A binder to this site on large ribosomal subunit protein uL18, from Mycoplasmoidaceae, faces a mixed chemical problem. The surface is mostly helical, and its leucine, valine and alanine side chains lie among acidic and basic ones. Covering the nonpolar parts is generally favorable, but a nearby charge that loses its water needs a polar partner in return.

The target sequence, which may be one domain of the protein, is: MKRINFSRAKQRALRAKRLHVKIRNLQLAANKPVLVITKTNAHIWAQLICYNKNITLASSSSVQLDLQNGNKDNARLVGVDIAKKALAQGFKQVIFNKNGAKYHGRIKALADAAREAGLEF

The starting nanobody is: DVQLVESGGGLVQPGGSLRLSCAASESISGFYLLAWYRQGPGEQRELVAVIASSGGKLYADSVKGRFTISRDNAKNMVYLLMSNLRPEDTAVYYCNRLQGGPWGQGTQVTVSS

The predicted pose of the binder on its target:
Amino acid sequence: MKRINFSRAKQRALRAKRLHVKIRNLQLAANKPVLVITKTNAHIWAQLICYNKNITLASSSSVQLDLQNGNKDNARLVGVDIAKKALAQGFKQVIFNKNGAKYHGRIKALADAAREAGLEF
Amino acid sequence: DVQLVESGGGLVQPGGSLRLSCAASESISGFYLLAWYRQGPGEQRELVAVIASSGGKLYADSVKGRFTISRDNAKNMVYLLMSNLRPEDTAVYYCNRLQGGPWGQGTQVTVSS
């Protein structure tokens, strides 16, 4: 029987898909929007998503804010911005989804700043 | 606790400019986020601008393009350059760390014809 080798990218995609389904189910059960963070080497993005209605409630990014890059300090600014937008729409409690990334560095900086700005998760 | 003292407010005509200053009682070089807030008559205090330690900036939509936040870590100062002022910019302006702390007395800005 011949073994099938999956690429690292395919394995990451399968893991991310399973995590997405799990978080969606948690959001539906808790009736809270989900704060989804995505990053690249160059930039960082935050989206507030309501899976009950299949809509994005708010978004922010180091690109949207015209920042030079998505380093830790700029990630903090993105965290402040997404929290401000969420609170303006009456969403204080959210589910945090780091989209399979580790909770440290730029993601931690974003999350800490979002909490300091009033978001709960 | 760091103390932050605001100054530079005053009476100005619409379209005018002011520069607000915020002096810190100790070094600000370790503070990742510093901000200006304002509170208009009968309104809640709102975030106006934020500056990160690396120089990145965030503005409220109502002031973007008109206000500029800056910081000088060597002098322990935070500034807000306000241009093209409007009557709705009338407020007491405060500086603070983003996480909040003891508020200073603020500095009154009044924009009136």

Residues are numbered sequentially along each chain, not by an antibody scheme. Each trial makes a change to the nanobody and compares it with the baseline, the best design so far. All structures are modeled, and every effect on binding is an estimate that no experiment has checked.

## Serine at 33

What does L33->S do in CDR1, where leucine rests against target R76? The variant is predicted to bind worse, and the model cannot place it reliably. Serine probably offers too little nonpolar surface to cover the arginine's hydrocarbon stem, so L33 stays.

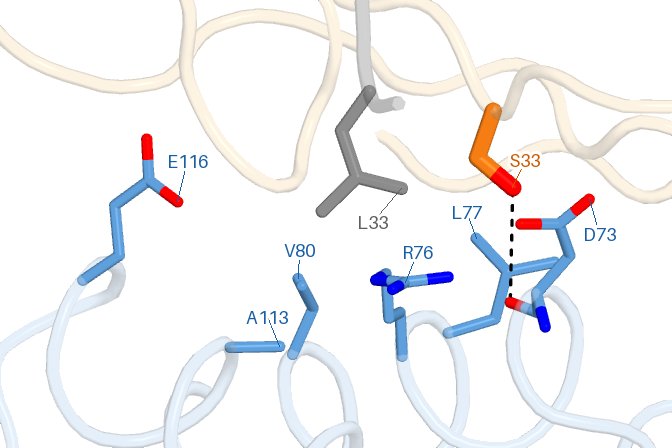
L33->S is shown near target R76, L77 and V80, with the old side chain gray, the new one orange and target residues blue. In every panel, a dashed line is a polar contact in that particular model; the text follows the consensus of the predictions, so the two can differ.

## Histidine at 32

The neighboring Y32 also lies against target R76, so how does Y32->H fare? It ranks higher and becomes the baseline. Histidine keeps the contact and adds a hydrogen bond to R76, although binder L58 loses touch with target L65. An uncharged histidine ring can accept a hydrogen bond from arginine, which may explain the gain.

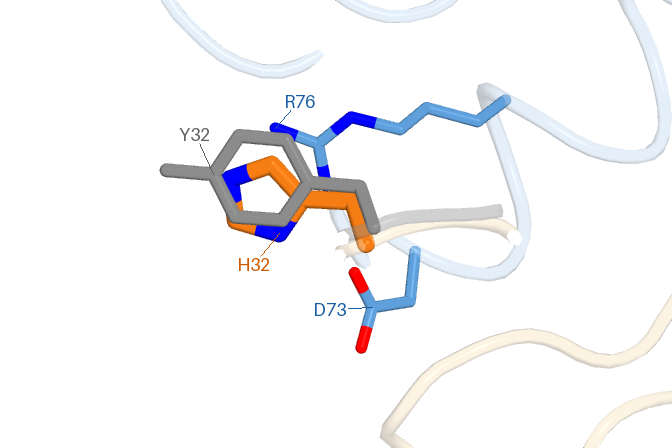
Y32->H is shown with target D73 and R76.

## Methionine at 56

In CDR2, G56 only grazes target L67, N74 and L77; what happens with G56->M? By the model, the nanobody is far less likely to bind, and no dependable arrangement emerges. The nearby leucines might suit methionine chemically, but there is probably too little room. G56 remains.

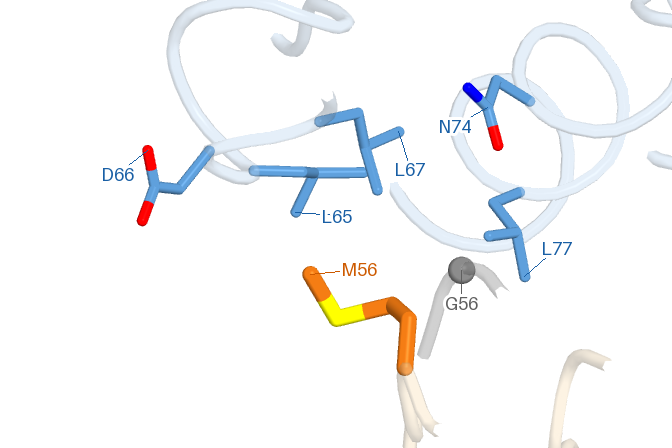
G56->M is shown with target L65, D66, L67, N74 and L77.

## Tyrosine at 58

What follows from L58->Y, at a CDR2 position touching target V80 and D81? The predicted effect is strongly negative, and the variant's position on the target is uncertain. A long, rigid ring may not fit where the branched leucine sits, so leucine is kept.

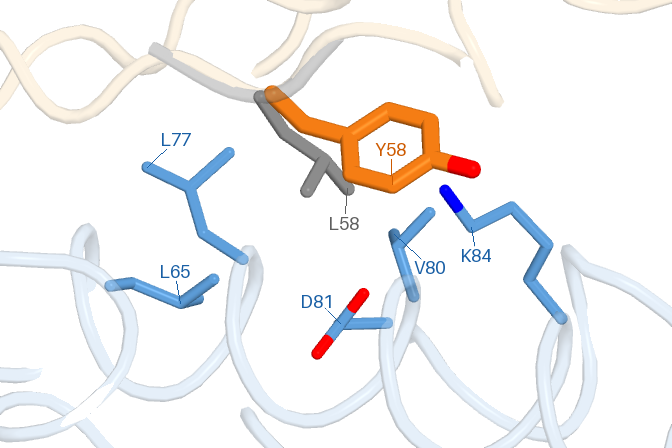
L58->Y is laid onto the earlier design's pose, near target L65, V80, D81 and K84.

## Aspartate at 54

S54 in CDR2 sits against target D73 and hydrogen-bonds to it through a backbone link; how does S54->D compare? It ranks far lower, with no trustworthy model of the complex. Aspartate cannot donate a hydrogen bond as serine can, and it probably brings two negative charges together. The baseline is unchanged.

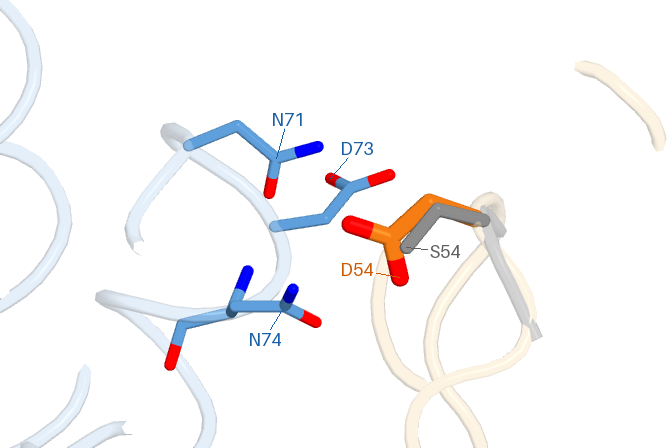
S54->D is laid onto the earlier design's pose, beside target N71, D73 and N74.

## Serine at 56

What does G56->S make of glycine's faint contact with target L67, N74 and L77? This change is predicted to strengthen binding and is carried forward. The serine hydrogen-bonds to N74, while binder A52 loses contact with target L77. A short hydroxyl side chain seems to reach a polar partner without the crowding suspected for methionine.

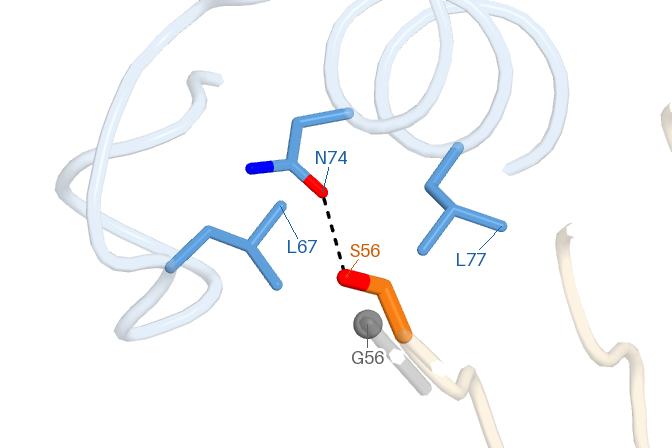
G56->S is shown with target L67, N74 and L77.

## Methionine at 98

In CDR3, L98 lies against target V80 and E116; how does the model judge L98->M? The variant is predicted to bind much worse, so L98 stays. Methionine still meets V80 but trades E116 for target A117. Leucine's branched shape may fill this spot better, though the contacts alone hardly explain so large a drop.

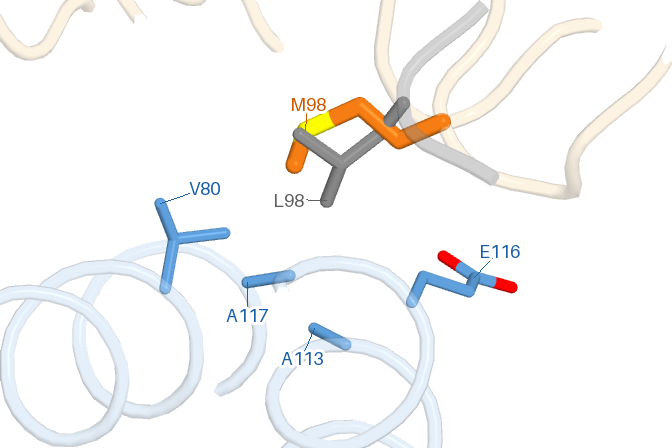
L98->M is shown with target V80, A113, E116 and A117.

## Arginine at 33

What comes of L33->R, replacing the leucine that leans on target R76? It ranks far below the baseline and is dropped. The model finds no convincing placement, plausibly because a long, positive side chain now faces another arginine where a compact nonpolar one used to be.

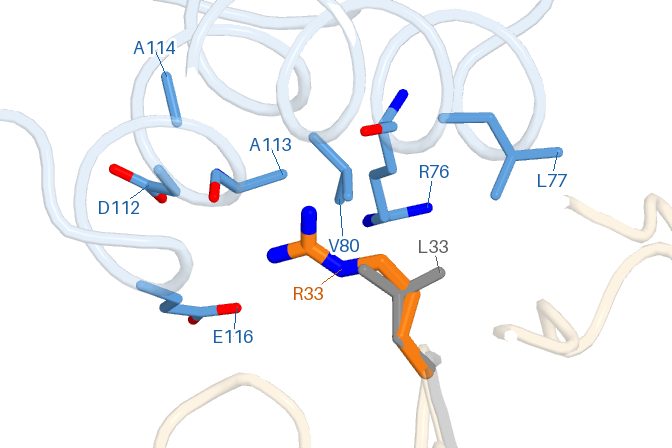
L33->R is laid onto the earlier design's pose, near target R76, V80, D112 and E116.

## Phenylalanine at 56

S56 hydrogen-bonds to target N74, so what is the effect of S56->F? Binding is predicted to weaken sharply, and the complex cannot be modeled with confidence. Phenylalanine has no hydroxyl for that bond and, like methionine, is probably too large. Serine is retained.

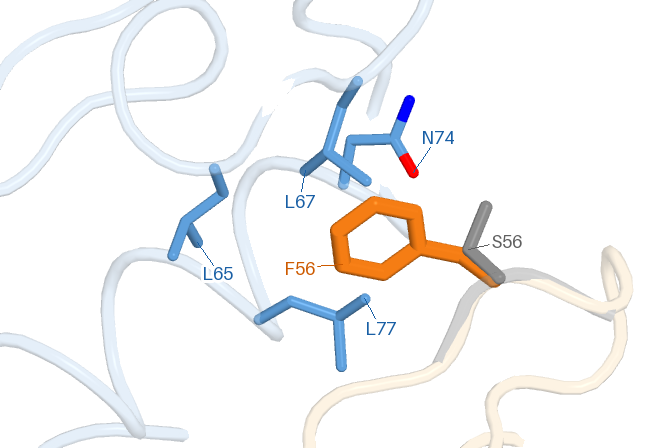
S56->F is laid onto the earlier design's pose, near target L65, L67, N74 and L77.

## Phenylalanine at 59

What about Y59->F, at a CDR2 residue that just brushes target K84? The ranking is essentially unchanged, and the baseline keeps tyrosine. Phenylalanine makes the same marginal contact, suggesting that the hydroxyl contributes little at this edge of the interface.

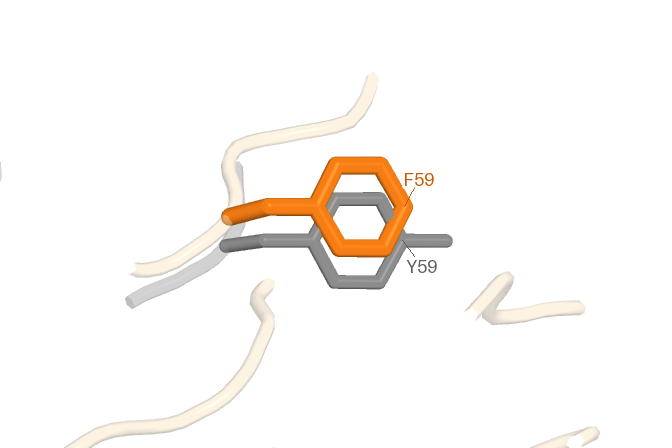
Y59->F is shown, with no target residue close enough to be drawn.

## Leucine at 54

In this baseline, S54 touches target D73 and makes both backbone and side-chain hydrogen bonds with it; what does S54->L do? By the model, the variant is much less likely to bind, and it is set aside. Leucine keeps the contact and backbone bond but loses the side-chain bond.

Elsewhere, binder S53 and S56 gain hydrogen bonds to D73 and binder L33 reaches target A113, while binder V50 leaves target L77. These gains apparently cannot offset replacing a hydroxyl with hydrocarbon beside a carboxylate.

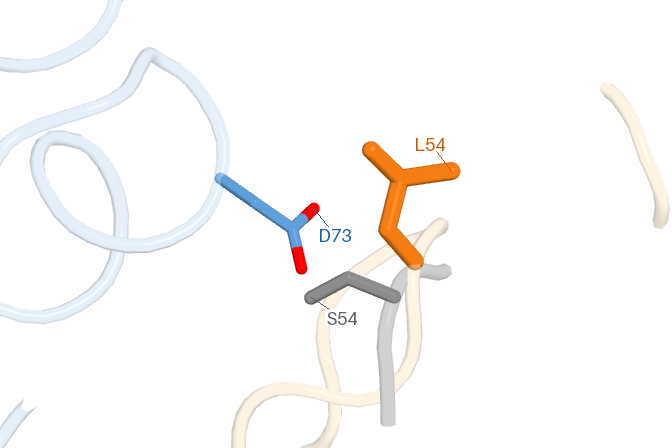
S54->L is shown with target D73.

## Phenylalanine at 33

How does L33->F alter the leucine's contact with target R76? The predicted effect is strongly negative, leaving no reliable structure to inspect, and L33 is kept. Taken with serine and arginine, this suggests that the position needs leucine's size and shape as well as its nonpolar character.

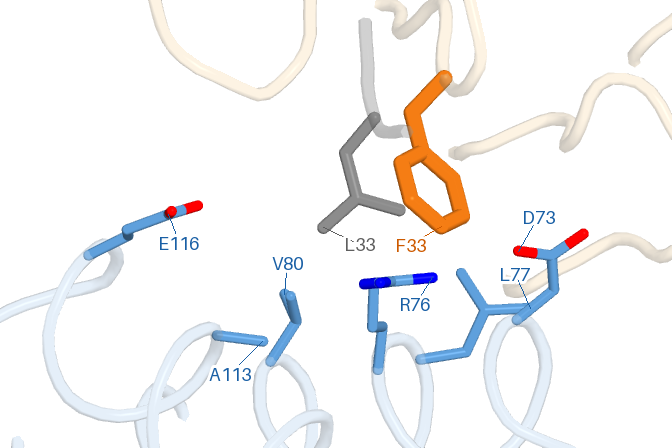
L33->F is shown near target R76, L77, V80 and A113.

## Arginine at 53

S53 in CDR2 hydrogen-bonds to target D73; where does S53->R rank? It ranks lower and is not adopted. Despite their opposite charges, the arginine only skims D73 and forms no salt bridge, and the serine's bond is gone. The side chain may be poorly oriented to reach the carboxylate.

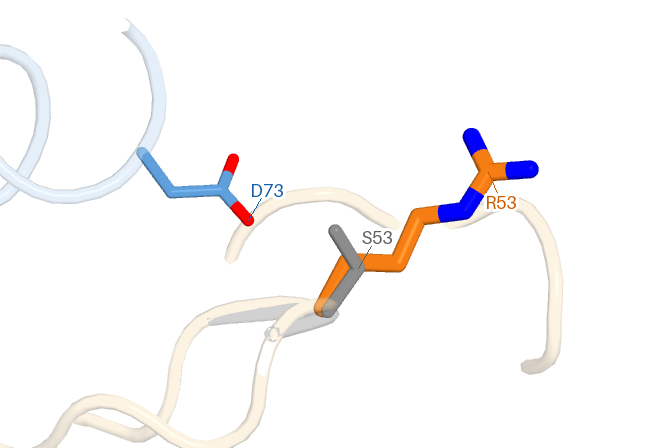
S53->R is shown with target D73.

## Aspartate at 100

G100 in CDR3 has no consistent contact with the target, so what does G100->D do? The variant is predicted to bind far worse, and glycine stays. Aspartate makes no steady contact either, but the adjacent binder Q99 loses its contact with target E116. The loop may need glycine's backbone freedom, or the new charge may be unwelcome near E116.

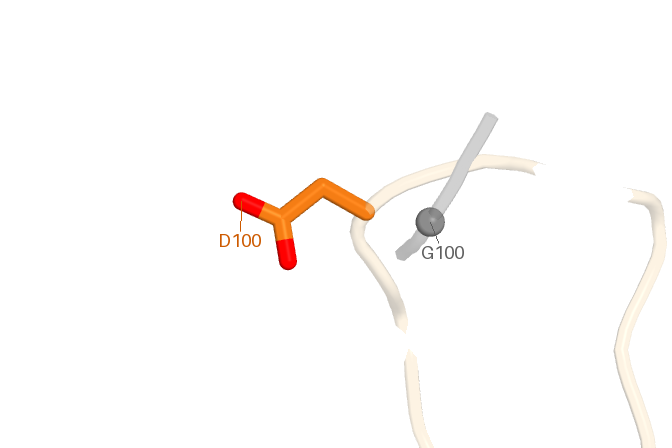
G100->D is shown, with no target residue near enough to be drawn.

## Tyrosine at 54

How does S54->Y compare with the serine that touches target D73 and bonds to it through backbone and side chain? It is predicted to weaken binding, so serine remains. Tyrosine preserves the contact and backbone bond but not the side-chain bond, probably because its hydroxyl sits too far out.

The surroundings shift too. Binder L33 gains target V80 and A113, binder V50 loses target L77, and binder S53 swaps its side-chain bond to D73 for a backbone one.

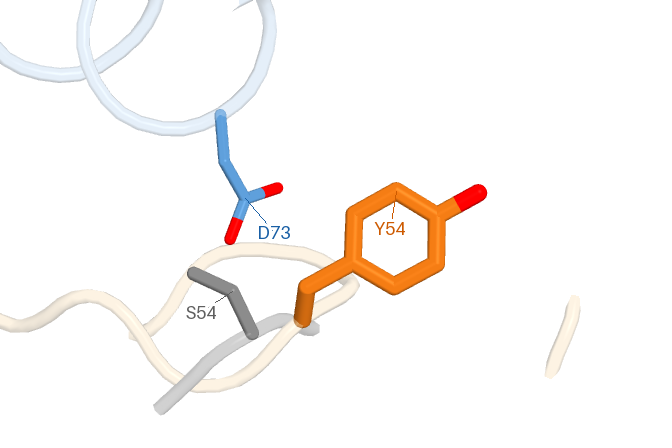
S54->Y is shown with target D73.

## Tyrosine at 99

What happens with Q99->Y, where the CDR3 glutamine lies against target E116? The design ranks much lower, and the model settles on no credible complex. A flexible amide may adapt to the glutamate better than a bulky ring can, so Q99 is kept.

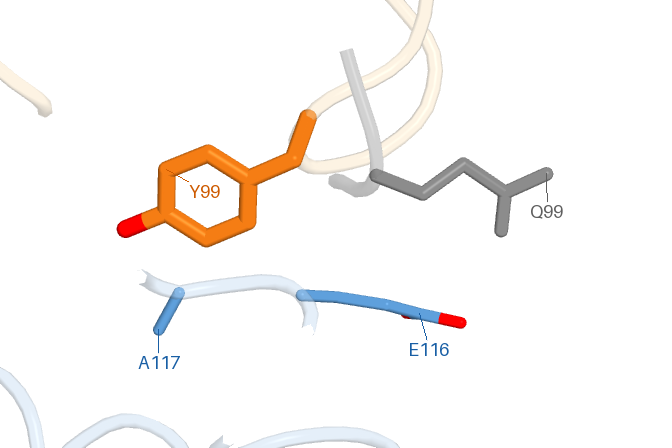
Q99->Y is shown with target E116 and A117.

## Tyrosine at 32

H32 now rests against target R76 without a consistent hydrogen bond; what does the reversal H32->Y do with S56 present? By the model, the nanobody is far less likely to bind, and its placement becomes uncertain. Histidine stays, in agreement with the earlier comparison. Its smaller polar ring may simply fit better, although the contacts do not explain the size of the difference.

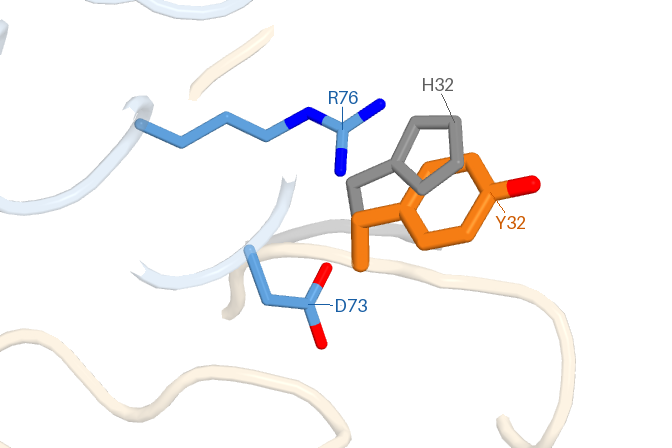
H32->Y is shown with target D73 and R76.

## Glutamate at 53

What does S53->E do in place of the serine that hydrogen-bonds to target D73? The predicted effect is positive, and the variant becomes the baseline. Glutamate gives up the bond and has only glancing contact with D73, so the contacts do not explain the gain. Since arginine also loses that bond yet ranks lower, longer-range attraction to this generally basic target might matter, but that is conjecture.

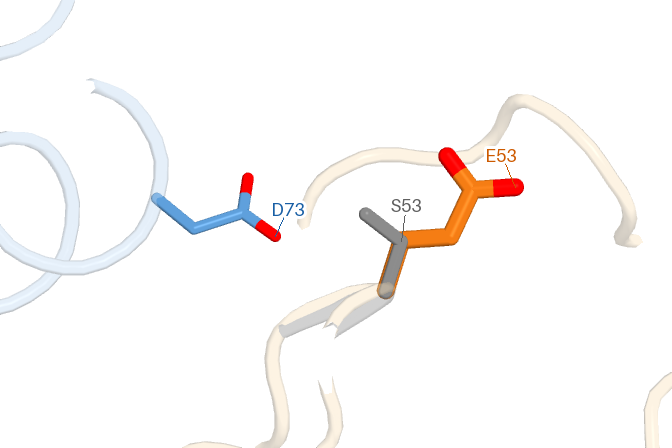
S53->E is shown with target D73.

## The resulting design

The best design carries Y32->H + S53->E + G56->S. It ranks far higher than the starting nanobody, and its modeled interface is moderately confident.

Its sequence is: DVQLVESGGGLVQPGGSLRLSCAASESISGFHLLAWYRQGPGEQRELVAVIAESGSKLYADSVKGRFTISRDNAKNMVYLLMSNLRPEDTAVYYCNRLQGGPWGQGTQVTVSS

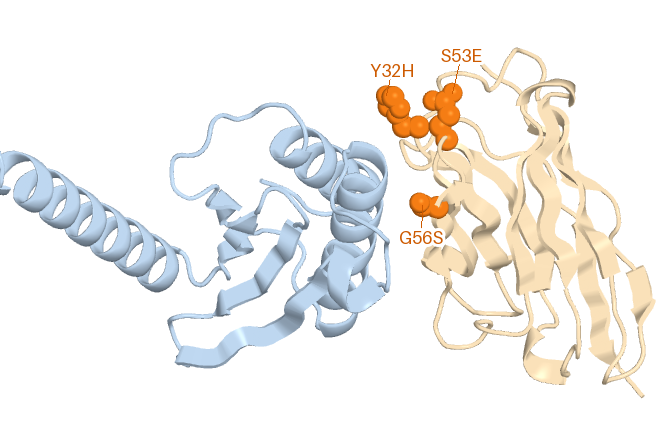
The whole final complex is shown with the target pale blue, the binder pale orange and the side chains that differ from the start as orange spheres.

## What this target wants

The predictions favor small hydrogen-bond partners for target D73 and N74, supplied by serines at binder positions 54 and 56. Against target R76, they favor histidine at 32 and leucine at 33. Binder L58 covers target L65, V80 and D81, while binder L98 and Q99 meet target E116, with glycine preferred next door at 100. Binder V50 and A52 touch target L77 and D73 respectively, but neither is varied here.

At the binder's periphery, the predictions favor glutamate over serine or arginine at 53 and accept either tyrosine or phenylalanine at 59. They argue against bulky side chains at 54 and 56, aspartate at 54 or 100, tyrosine at 32, 58 or 99, methionine at 98, and serine, arginine or phenylalanine at 33. In these models, a nearby nonpolar patch or opposite charge is not enough to justify a larger side chain, which also has to fit.